Interviewer: How can a small helical binder hold a surface where exposed hydrocarbon lies among charged side chains and backbone polar groups? The target is a DUF488 domain-containing protein from Pseudomonadota.

Target sequence: MTVFTIGYEGLDIDAFMSLLAEHGIETVVDIRELPLSRKPGFSKKALASVLNLSGLEYVHMVALGCPKLVRDRYQEDGNWKRYTDGFLKHLKTQKAAIDELSELAASSNCALLCYEADFNFCHRSMVANAVRDACGADVEHISATDAKTASPASLRLAFA

Starting minibinder: SEIPREIAELVEALLEALEEIERMQRRPASSRAQERLRDRIKRIRRRIKRLLKSGDLSPDSRRSLRILRYYANMAQYRIERIIAASQ

A model of the two together, with the target as the first chain:
Amino acid sequence: MTVFTIGYEGLDIDAFMSLLAEHGIETVVDIRELPLSRKPGFSKKALASVLNLSGLEYVHMVALGCPKLVRDRYQEDGNWKRYTDGFLKHLKTQKAAIDELSELAASSNCALLCYEADFNFCHRSMVANAVRDACGADVEHISATDAKTASPASLRLAFA
Amino acid sequence: SEIPREIAELVEALLEALEEIERMQRRPASSRAQERLRDRIKRIRRRIKRLLKSGDLSPDSRRSLRILRYYANMAQYRIERIIAASQ
């Protein structure tokens, strides 16, 4: 099984939904501690609504979000190693949430949601690695550059 | 074999659905027409999901069904947006 990750930086809601569709995602697991956004469609309520209208599930796992103290310290010092150490320490106390996510990923194609485009600088990578360590899942990071349009012409070409 | 025939049928059904979506994006359609198209797309998506869960898929059939899943999921998203915009 595979657990996916996706960041919405640089995406509007239409491009985001296209990437989810391309990878066959069935459940979006929101791992933002504070699921608010000035980008239309990405605050918790709006995102859940769009996903549900399209037949996808939305789950918010706040326990897997990066704690405010860790985020605030990073905004002040820019120290990624310190951020990583802080978040991994938090994650060690979240075994129940990792187990819940692992069970969900076993029954559904899940994508972990955060903001950052680059998974290397987002806590979602550490959460995905924890799921891999817990249950042997493969990890796939969805790239914003993979977005494409699903048209009749492109479908004809795919089956030519 | 039954699977390749079902794939061909799904391709044609999905092409028709996507073409109808593009027409609706250019010109308004009745609520009834929109709902019928949404129901057709939901049925296509369910067929693809069931076939993907079957245990006897060749690699080529699995790849084809994954492509169809992508297009069907996008069709579902697009028709829901059309319906929402009409309300």
């Amino acid at each position: 099984m595979t657990v996916f990750t996706i960041g919405y930086e640089g995406l509007d809601i239409d491009a985001f939904m296209s990437l989810l569709a391309e990878h066959g995602i069935e459940t979006v697991v929101d791992i933002r501690e504070l699921p608010l956004s000035r980008k239309p469609g990405f605050s918790k309520k709006a995102l859940a609504s769009v996903l549900n209208l399209s037949g996808l599930e939305y789950v918010h796992m706040v326990a897997l979000g990066c704690p405010k103290l860790v985020r605030d310290r990073y905004q002040e010092d820019g120290n990624w190693k310190r951020y990583t150490d802080g978040f991994l320490k938090h994650l060690k106390t979240q075994k129940a949430a990792i187990d819940e996510l692992s069970e969900l990923a076993a029954s559904s194609n899940c994508a972990l949601l955060c903001y950052e485009a680059d998974f290397n600088f987002c806590h979602r990578s550490m959460v995905a690695n924890a799921v891999r360590d817990a249950c042997g899942a493969d990890v796939e990071h969805i790239s914003a550059t993979d977005a494409k349009t699903a048209s009749p012409a492109s479908l004809r070409l795919a089956f030519a | 074999s039954e699977i390749p025939r079902e794939i061909a049928e799904l391709v044609e059904a999905l092409l028709e659905a996507l073409e109808e979506i593009e027409r609706m994006q250019r010109r308004p359609a009745s609520s009834r027409a929109q709902e019928r198209l949404r129901d057709r797309i939901k049925r296509i998506r369910r067929r693809i999901k069931r076939l993907l869960k079957s245990g006897d898929l060749s690699p080529d059939s699995r790849r084809s069904l994954r492509i169809l899943r992508y297009y069907a999921n996008m069709a579902q998203y697009r028709i829901e947006r059309i319906i929402a915009a009409s309300q």

Designer: It has to cover the nonpolar parts without leaving polar groups stranded from water. Initially, binder helices 1 and 3 gather around the target's Pro152, Leu155 and Phe159, and helix 3 continues past its Ala21, Asp14 and Leu53. Every structure and binding effect here is computed, not measured.

Interviewer: Taking the starting binder as the template, what does p.Pro4Glu/p.Asn73Asp do?

Designer: Predicted affinity is about unchanged, and the template stays. Neither original residue, in helices 1 and 3 respectively, holds a steady target contact. The variant cannot be placed reliably, so the tie says little about these added negative charges.

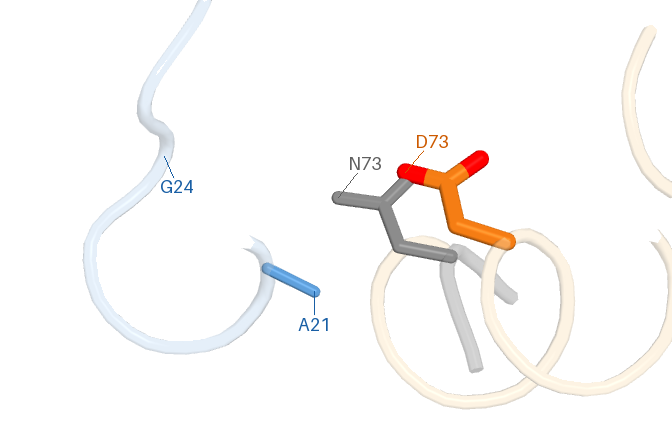
The p.Asn73Asp site near target Ala21 and Gly24, with the old side chain gray, the new one orange and target residues blue. These views use one predicted model apiece and draw its polar contacts as dashes; some don't hold up in repeat predictions, and the text doesn't count them.

Interviewer: What about p.Leu14Phe/p.Leu15Lys, in helix 1?

Designer: It underperforms in silico and is dropped. Both leucines rest on the target's Leu155, and Leu15 also reaches Pro152 and Arg156. The variant has no dependable pose. A bulky ring may crowd the patch, or lysine may bring unwelcome charge near Arg156.

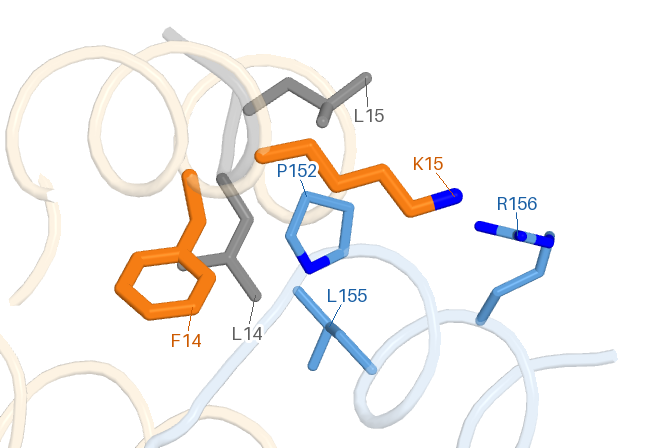
The p.Leu14Phe/p.Leu15Lys mutations with target Pro152, Leu155 and Arg156.

Interviewer: And p.Tyr70Phe, in helix 3?

Designer: Predicted affinity rises, making this the template. The ring keeps its contacts with target Ala21, Glu22 and Ala150 and adds Lys148, while binder Tyr77 gains target Ser54. The tyrosine hydroxyl has no hydrogen bond to the target here, so removing it may let the ring settle more closely.

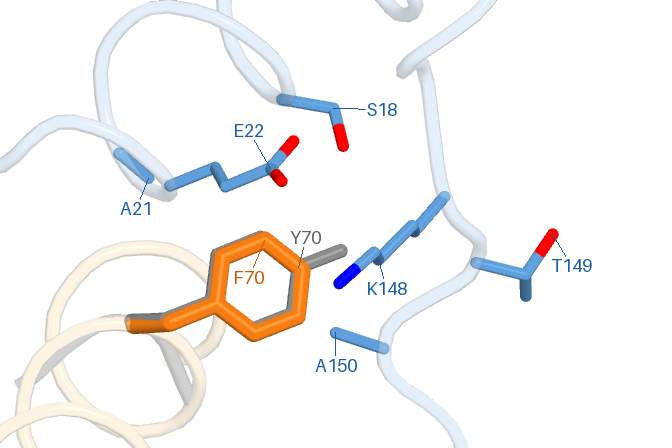
The p.Tyr70Phe mutation beside target Ala21, Glu22, Lys148 and Ala150.

Interviewer: How does p.Leu68Phe/p.Met74Gln fare?

Designer: It is expected to be a much weaker binder, so the template stands. In helix 3, Leu68 meets target Phe159, and Met74 nestles against Ser18, Ala21 and Ala150. No convincing pose emerges afterward. Crowding by phenylalanine and burial of glutamine's polar amide are both plausible causes.

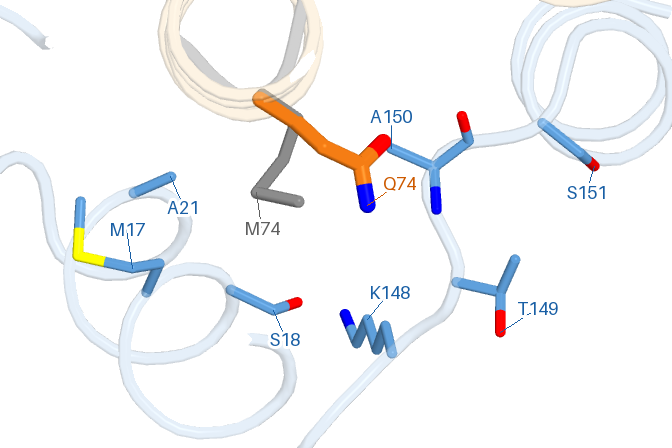
The p.Met74Gln mutation, overlaid on the earlier pose, among target Ser18, Ala21 and Ala150.

Interviewer: What happens with p.Phe70Leu/p.Tyr77Leu?

Designer: Predicted affinity falls sharply, and neither mutation is kept. Phe70 spans the target's Ala21 and Lys148, while Tyr77, further along helix 3, lies against Met17 and Ser54 and hydrogen-bonds to Asp14. Leucine offers neither a broad ring nor a hydrogen-bond donor in its side chain. That could explain the loss, but the variant's pose is uncertain and either mutation could be responsible.

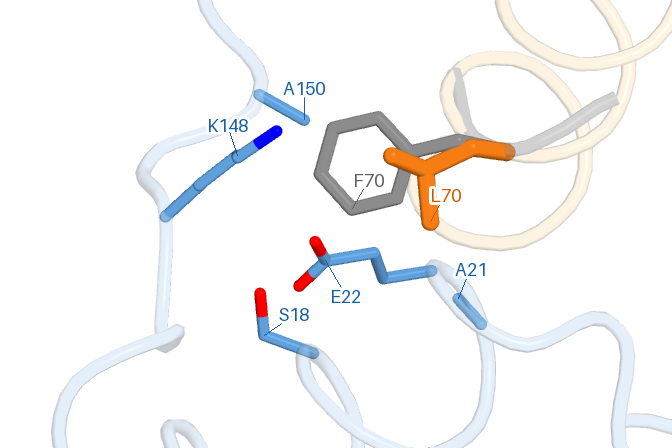
The p.Phe70Leu mutation, superposed on the earlier pose, near target Ala21, Glu22 and Lys148.

Interviewer: What does p.Arg78Gln do?

Designer: It outperforms in silico and becomes the template. In helix 3, Arg78 hydrogen-bonds to the target's Ala150 backbone, whereas glutamine only grazes that residue. The contacts don't explain the gain, though a shorter, neutral side chain may cost less to confine at the interface.

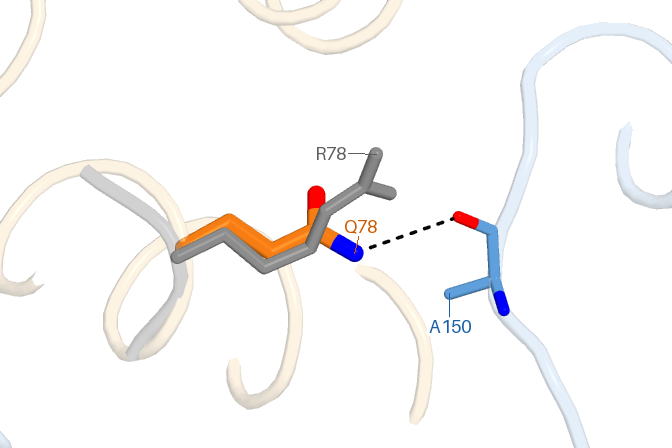
The p.Arg78Gln mutation next to target Ala150.

Interviewer: And p.Lys49Ile/p.Ala84Leu?

Designer: This is expected to be a stronger binder, and both mutations carry forward. Helix 2 loses the salt bridge from Lys49 to target Glu26, and neither Ile49 nor Leu84, in helix 3, touches the target steadily. Elsewhere, binder Leu14 contacts target Leu155, and binder Gln76 gains a hydrogen bond to the target's Ser54 backbone. The benefit may be indirect, through how the helices sit.

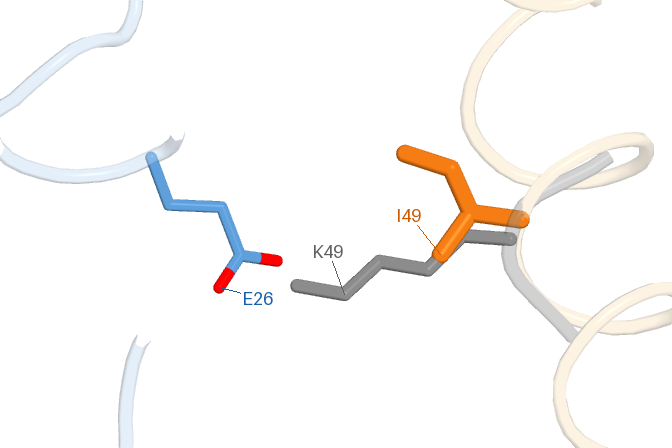
The p.Lys49Ile mutation with target Glu26.

Interviewer: What comes of p.Val11Lys/p.Gln76Met?

Designer: Predicted affinity holds level, so the template is retained. In helix 1, Lys11 touches target Phe159 as valine does, presumably through its hydrocarbon stem. In helix 3, Met76 stays against target Ser54 without glutamine's hydrogen bond, while binder Gln78 bonds to the target's Ala150 backbone. The mutations may each be neutral, or may cancel.

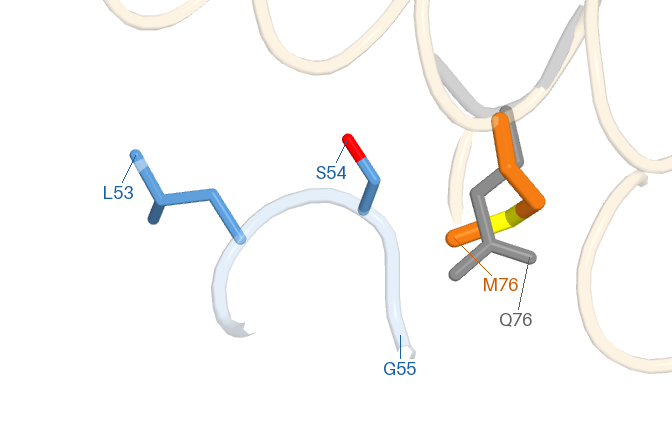
The p.Gln76Met mutation beside target Leu53, Ser54 and Gly55.

Interviewer: What about p.Tyr77Trp?

Designer: The variant underperforms in silico, and tyrosine stays. Both rings hydrogen-bond to target Asp14 and lie against Met17 and Val50, and the variant even gains the bond from binder Gln78 to target Ala150. These contacts leave the loss unexplained. Perhaps the larger indole makes the same interactions with poorer geometry.

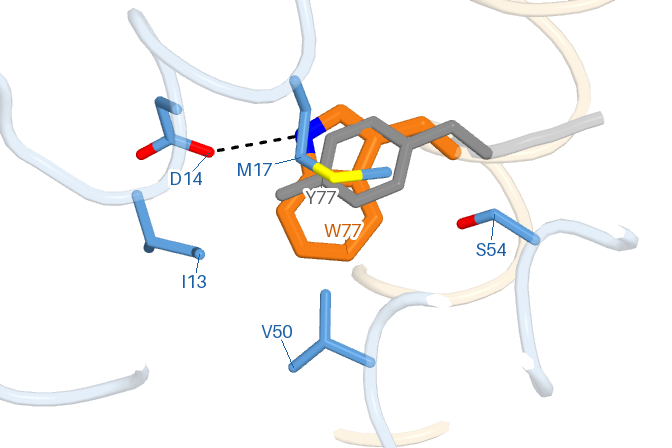
The p.Tyr77Trp mutation among target Asp14, Met17 and Val50.

Interviewer: How does p.Tyr71Phe/p.Glu80Ala, both in helix 3, compare?

Designer: Predicted affinity rises greatly, and this becomes the template. Phe71 keeps the packing on target Ala150, Ser154 and Leu155 but gives up tyrosine's hydrogen bonds to the latter two. Ala80 touches target Ser54 as well as the Leu53 that glutamate contacts. Binder Asn73 and Gln78 gain bonds to the target backbone at Ala21 and Ala150, and binder Leu84 reaches target Val50. Removing a long, charged side chain beside Leu53 may let the helix lie closer, though this variant alone cannot apportion the credit.

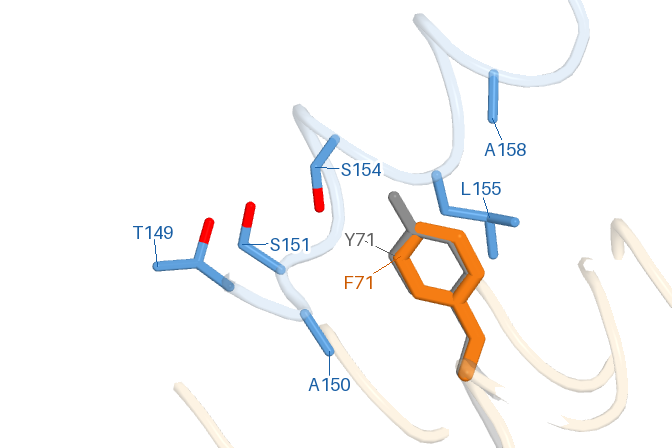
The p.Tyr71Phe mutation against target Ala150, Ser154 and Leu155.

Interviewer: And the reversal, p.Phe71Tyr?

Designer: It performs about equally in silico, so Phe71 remains. The hydrogen bonds to target Ser154 and Leu155 return, while binder Gln76 loses its bond to target Ser54. The hydroxyl may merely recover what it costs to leave water. With either ring serving equally, the preceding gain probably comes from Ala80.

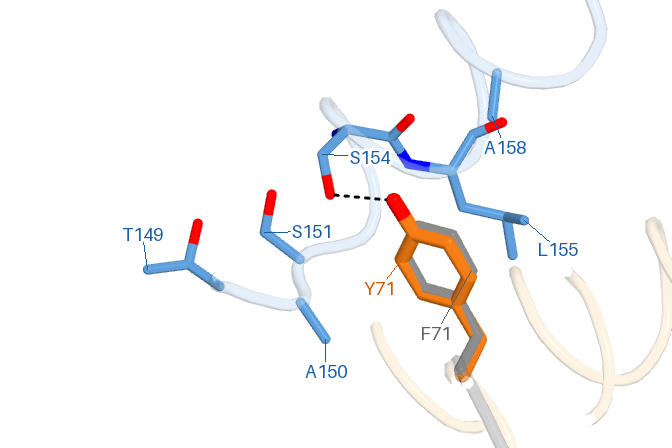
The p.Phe71Tyr mutation with target Ala150, Ser154 and Leu155.

Interviewer: What does p.Lys42Leu/p.Gln76Met give?

Designer: A binder expected to be stronger, which takes over as the template. Met76 again trades the hydrogen bond to target Ser54 for packing alone. Position 42, in helix 2, has no steady target contact before or after, yet its neighbors engage: Arg38 bonds to the target's Asn52 backbone and Arg45 to that of Gly55. Leucine may help seat this helix, but neither mutation is tested alone.

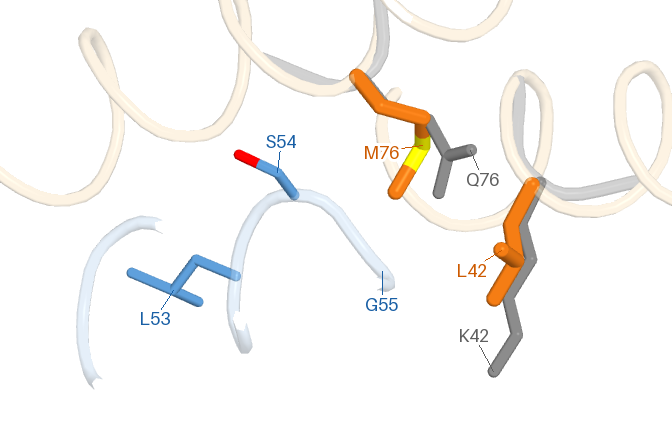
The p.Lys42Leu/p.Gln76Met mutations, shown with target Leu53, Ser54 and Gly55.

Interviewer: What about p.Phe70Tyr/p.Phe71Tyr?

Designer: Predicted affinity barely moves, and the template keeps both phenylalanines. Tyr70 still rests on target Ala21 and Glu22 but swaps packing on Lys148 for a hydrogen bond to its backbone. Tyr71 preserves its packing and bonds to target Ser154. Unlike in the starting design, the hydroxyl at 70 has a partner, which may explain why it is tolerated.

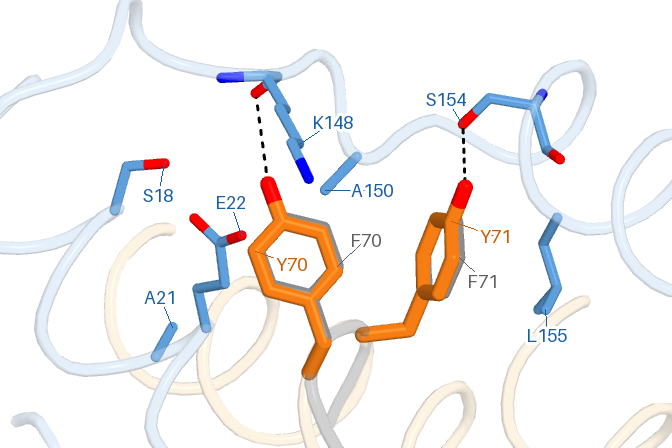
The p.Phe70Tyr/p.Phe71Tyr mutations near target Ala21, Glu22, Lys148 and Ser154.

Interviewer: And p.Arg38Glu/p.Ala80Gln?

Designer: It underperforms badly in silico and is set aside. Arg38 hydrogen-bonds to the target backbone at Asn52 and Leu53, whereas glutamate cannot donate such bonds and only brushes Leu53. Gln80 gains a bond to the Leu53 backbone but loses alanine's contact with Ser54. Binder Arg45 also lets go of target Gly55, and binder Ile83 of target Leu53. Charge reversal, added bulk or both may pry this region apart.

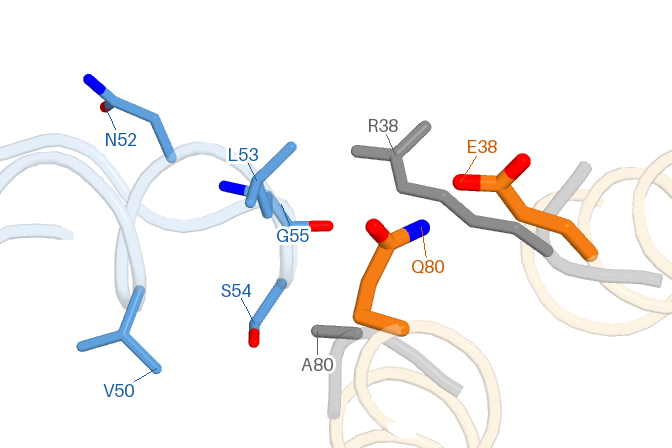
The p.Arg38Glu/p.Ala80Gln mutations around target Asn52, Leu53 and Ser54.

Interviewer: How does p.Leu18Val/p.Leu68Ile fare?

Designer: Predicted affinity is much the same, and the template is unchanged. The shorter Val18, in helix 1, keeps target Pro152 but no longer reaches Leu155, while Ile68 meets Phe159 as leucine does. Binder Glu19 loses its packing on target Pro152, and binder Gln78 its bond to target Ala150. This patch seems to tolerate modest aliphatic changes.

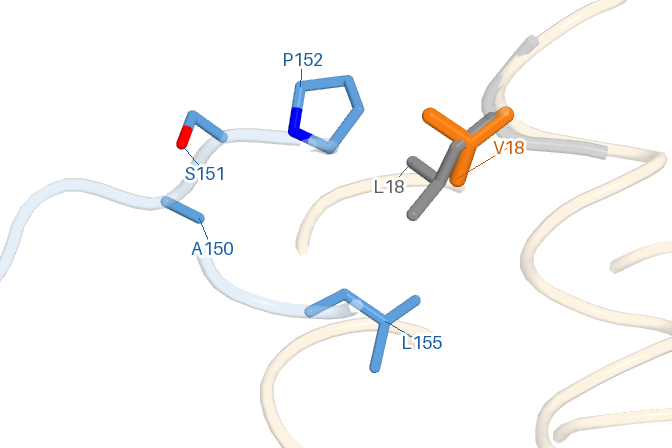
The p.Leu18Val mutation by target Pro152 and Leu155.

Interviewer: Which design is best overall?

Designer: The current template, carrying p.Lys42Leu/p.Lys49Ile/p.Tyr70Phe/p.Tyr71Phe/p.Gln76Met/p.Arg78Gln/p.Glu80Ala/p.Ala84Leu. It is expected to be a far stronger binder than the start, and its interface is modelled with confidence.

Final sequence: SEIPREIAELVEALLEALEEIERMQRRPASSRAQERLRDRILRIRRRIIRLLKSGDLSPDSRRSLRILRFFANMAMYQIARIILASQ

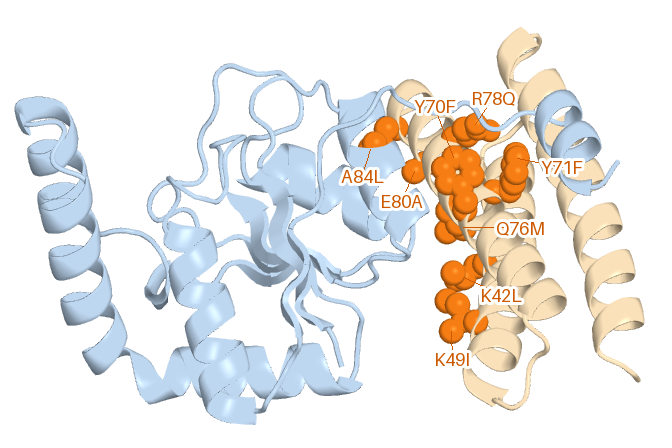
The final complex, with the target pale blue, the binder pale orange and side chains that differ from the start as orange spheres.

Interviewer: What does this target want from a binder?

Designer: The predictions favor aliphatic side chains at binder positions 14, 15, 18 and 68, covering target Pro152, Leu155 and Phe159. Along helix 3, they favor aromatic rings at 70 and 71, methionine at 74 against target Ala21 and Ala150, tyrosine at 77 reaching target Asp14, and glutamine over arginine at 78. Around target Leu53, they favor a small residue at 80, with Ile83 and Leu84 packing alongside and Arg38 and Arg45 bonding to the target backbone. Nonpolar residues at 42 and 49 accompany gains without steadily touching the target.

They disfavor tryptophan at 77 and long polar side chains at 80. On the less certain evidence of paired mutations, they also caution against bulk at 14 and 68, charge or polarity at 15 and 74, leucine at 70 and 77, and an acid at 38. An extra hydrogen bond does not by itself raise predicted affinity, and close nonpolar fit appears to matter more.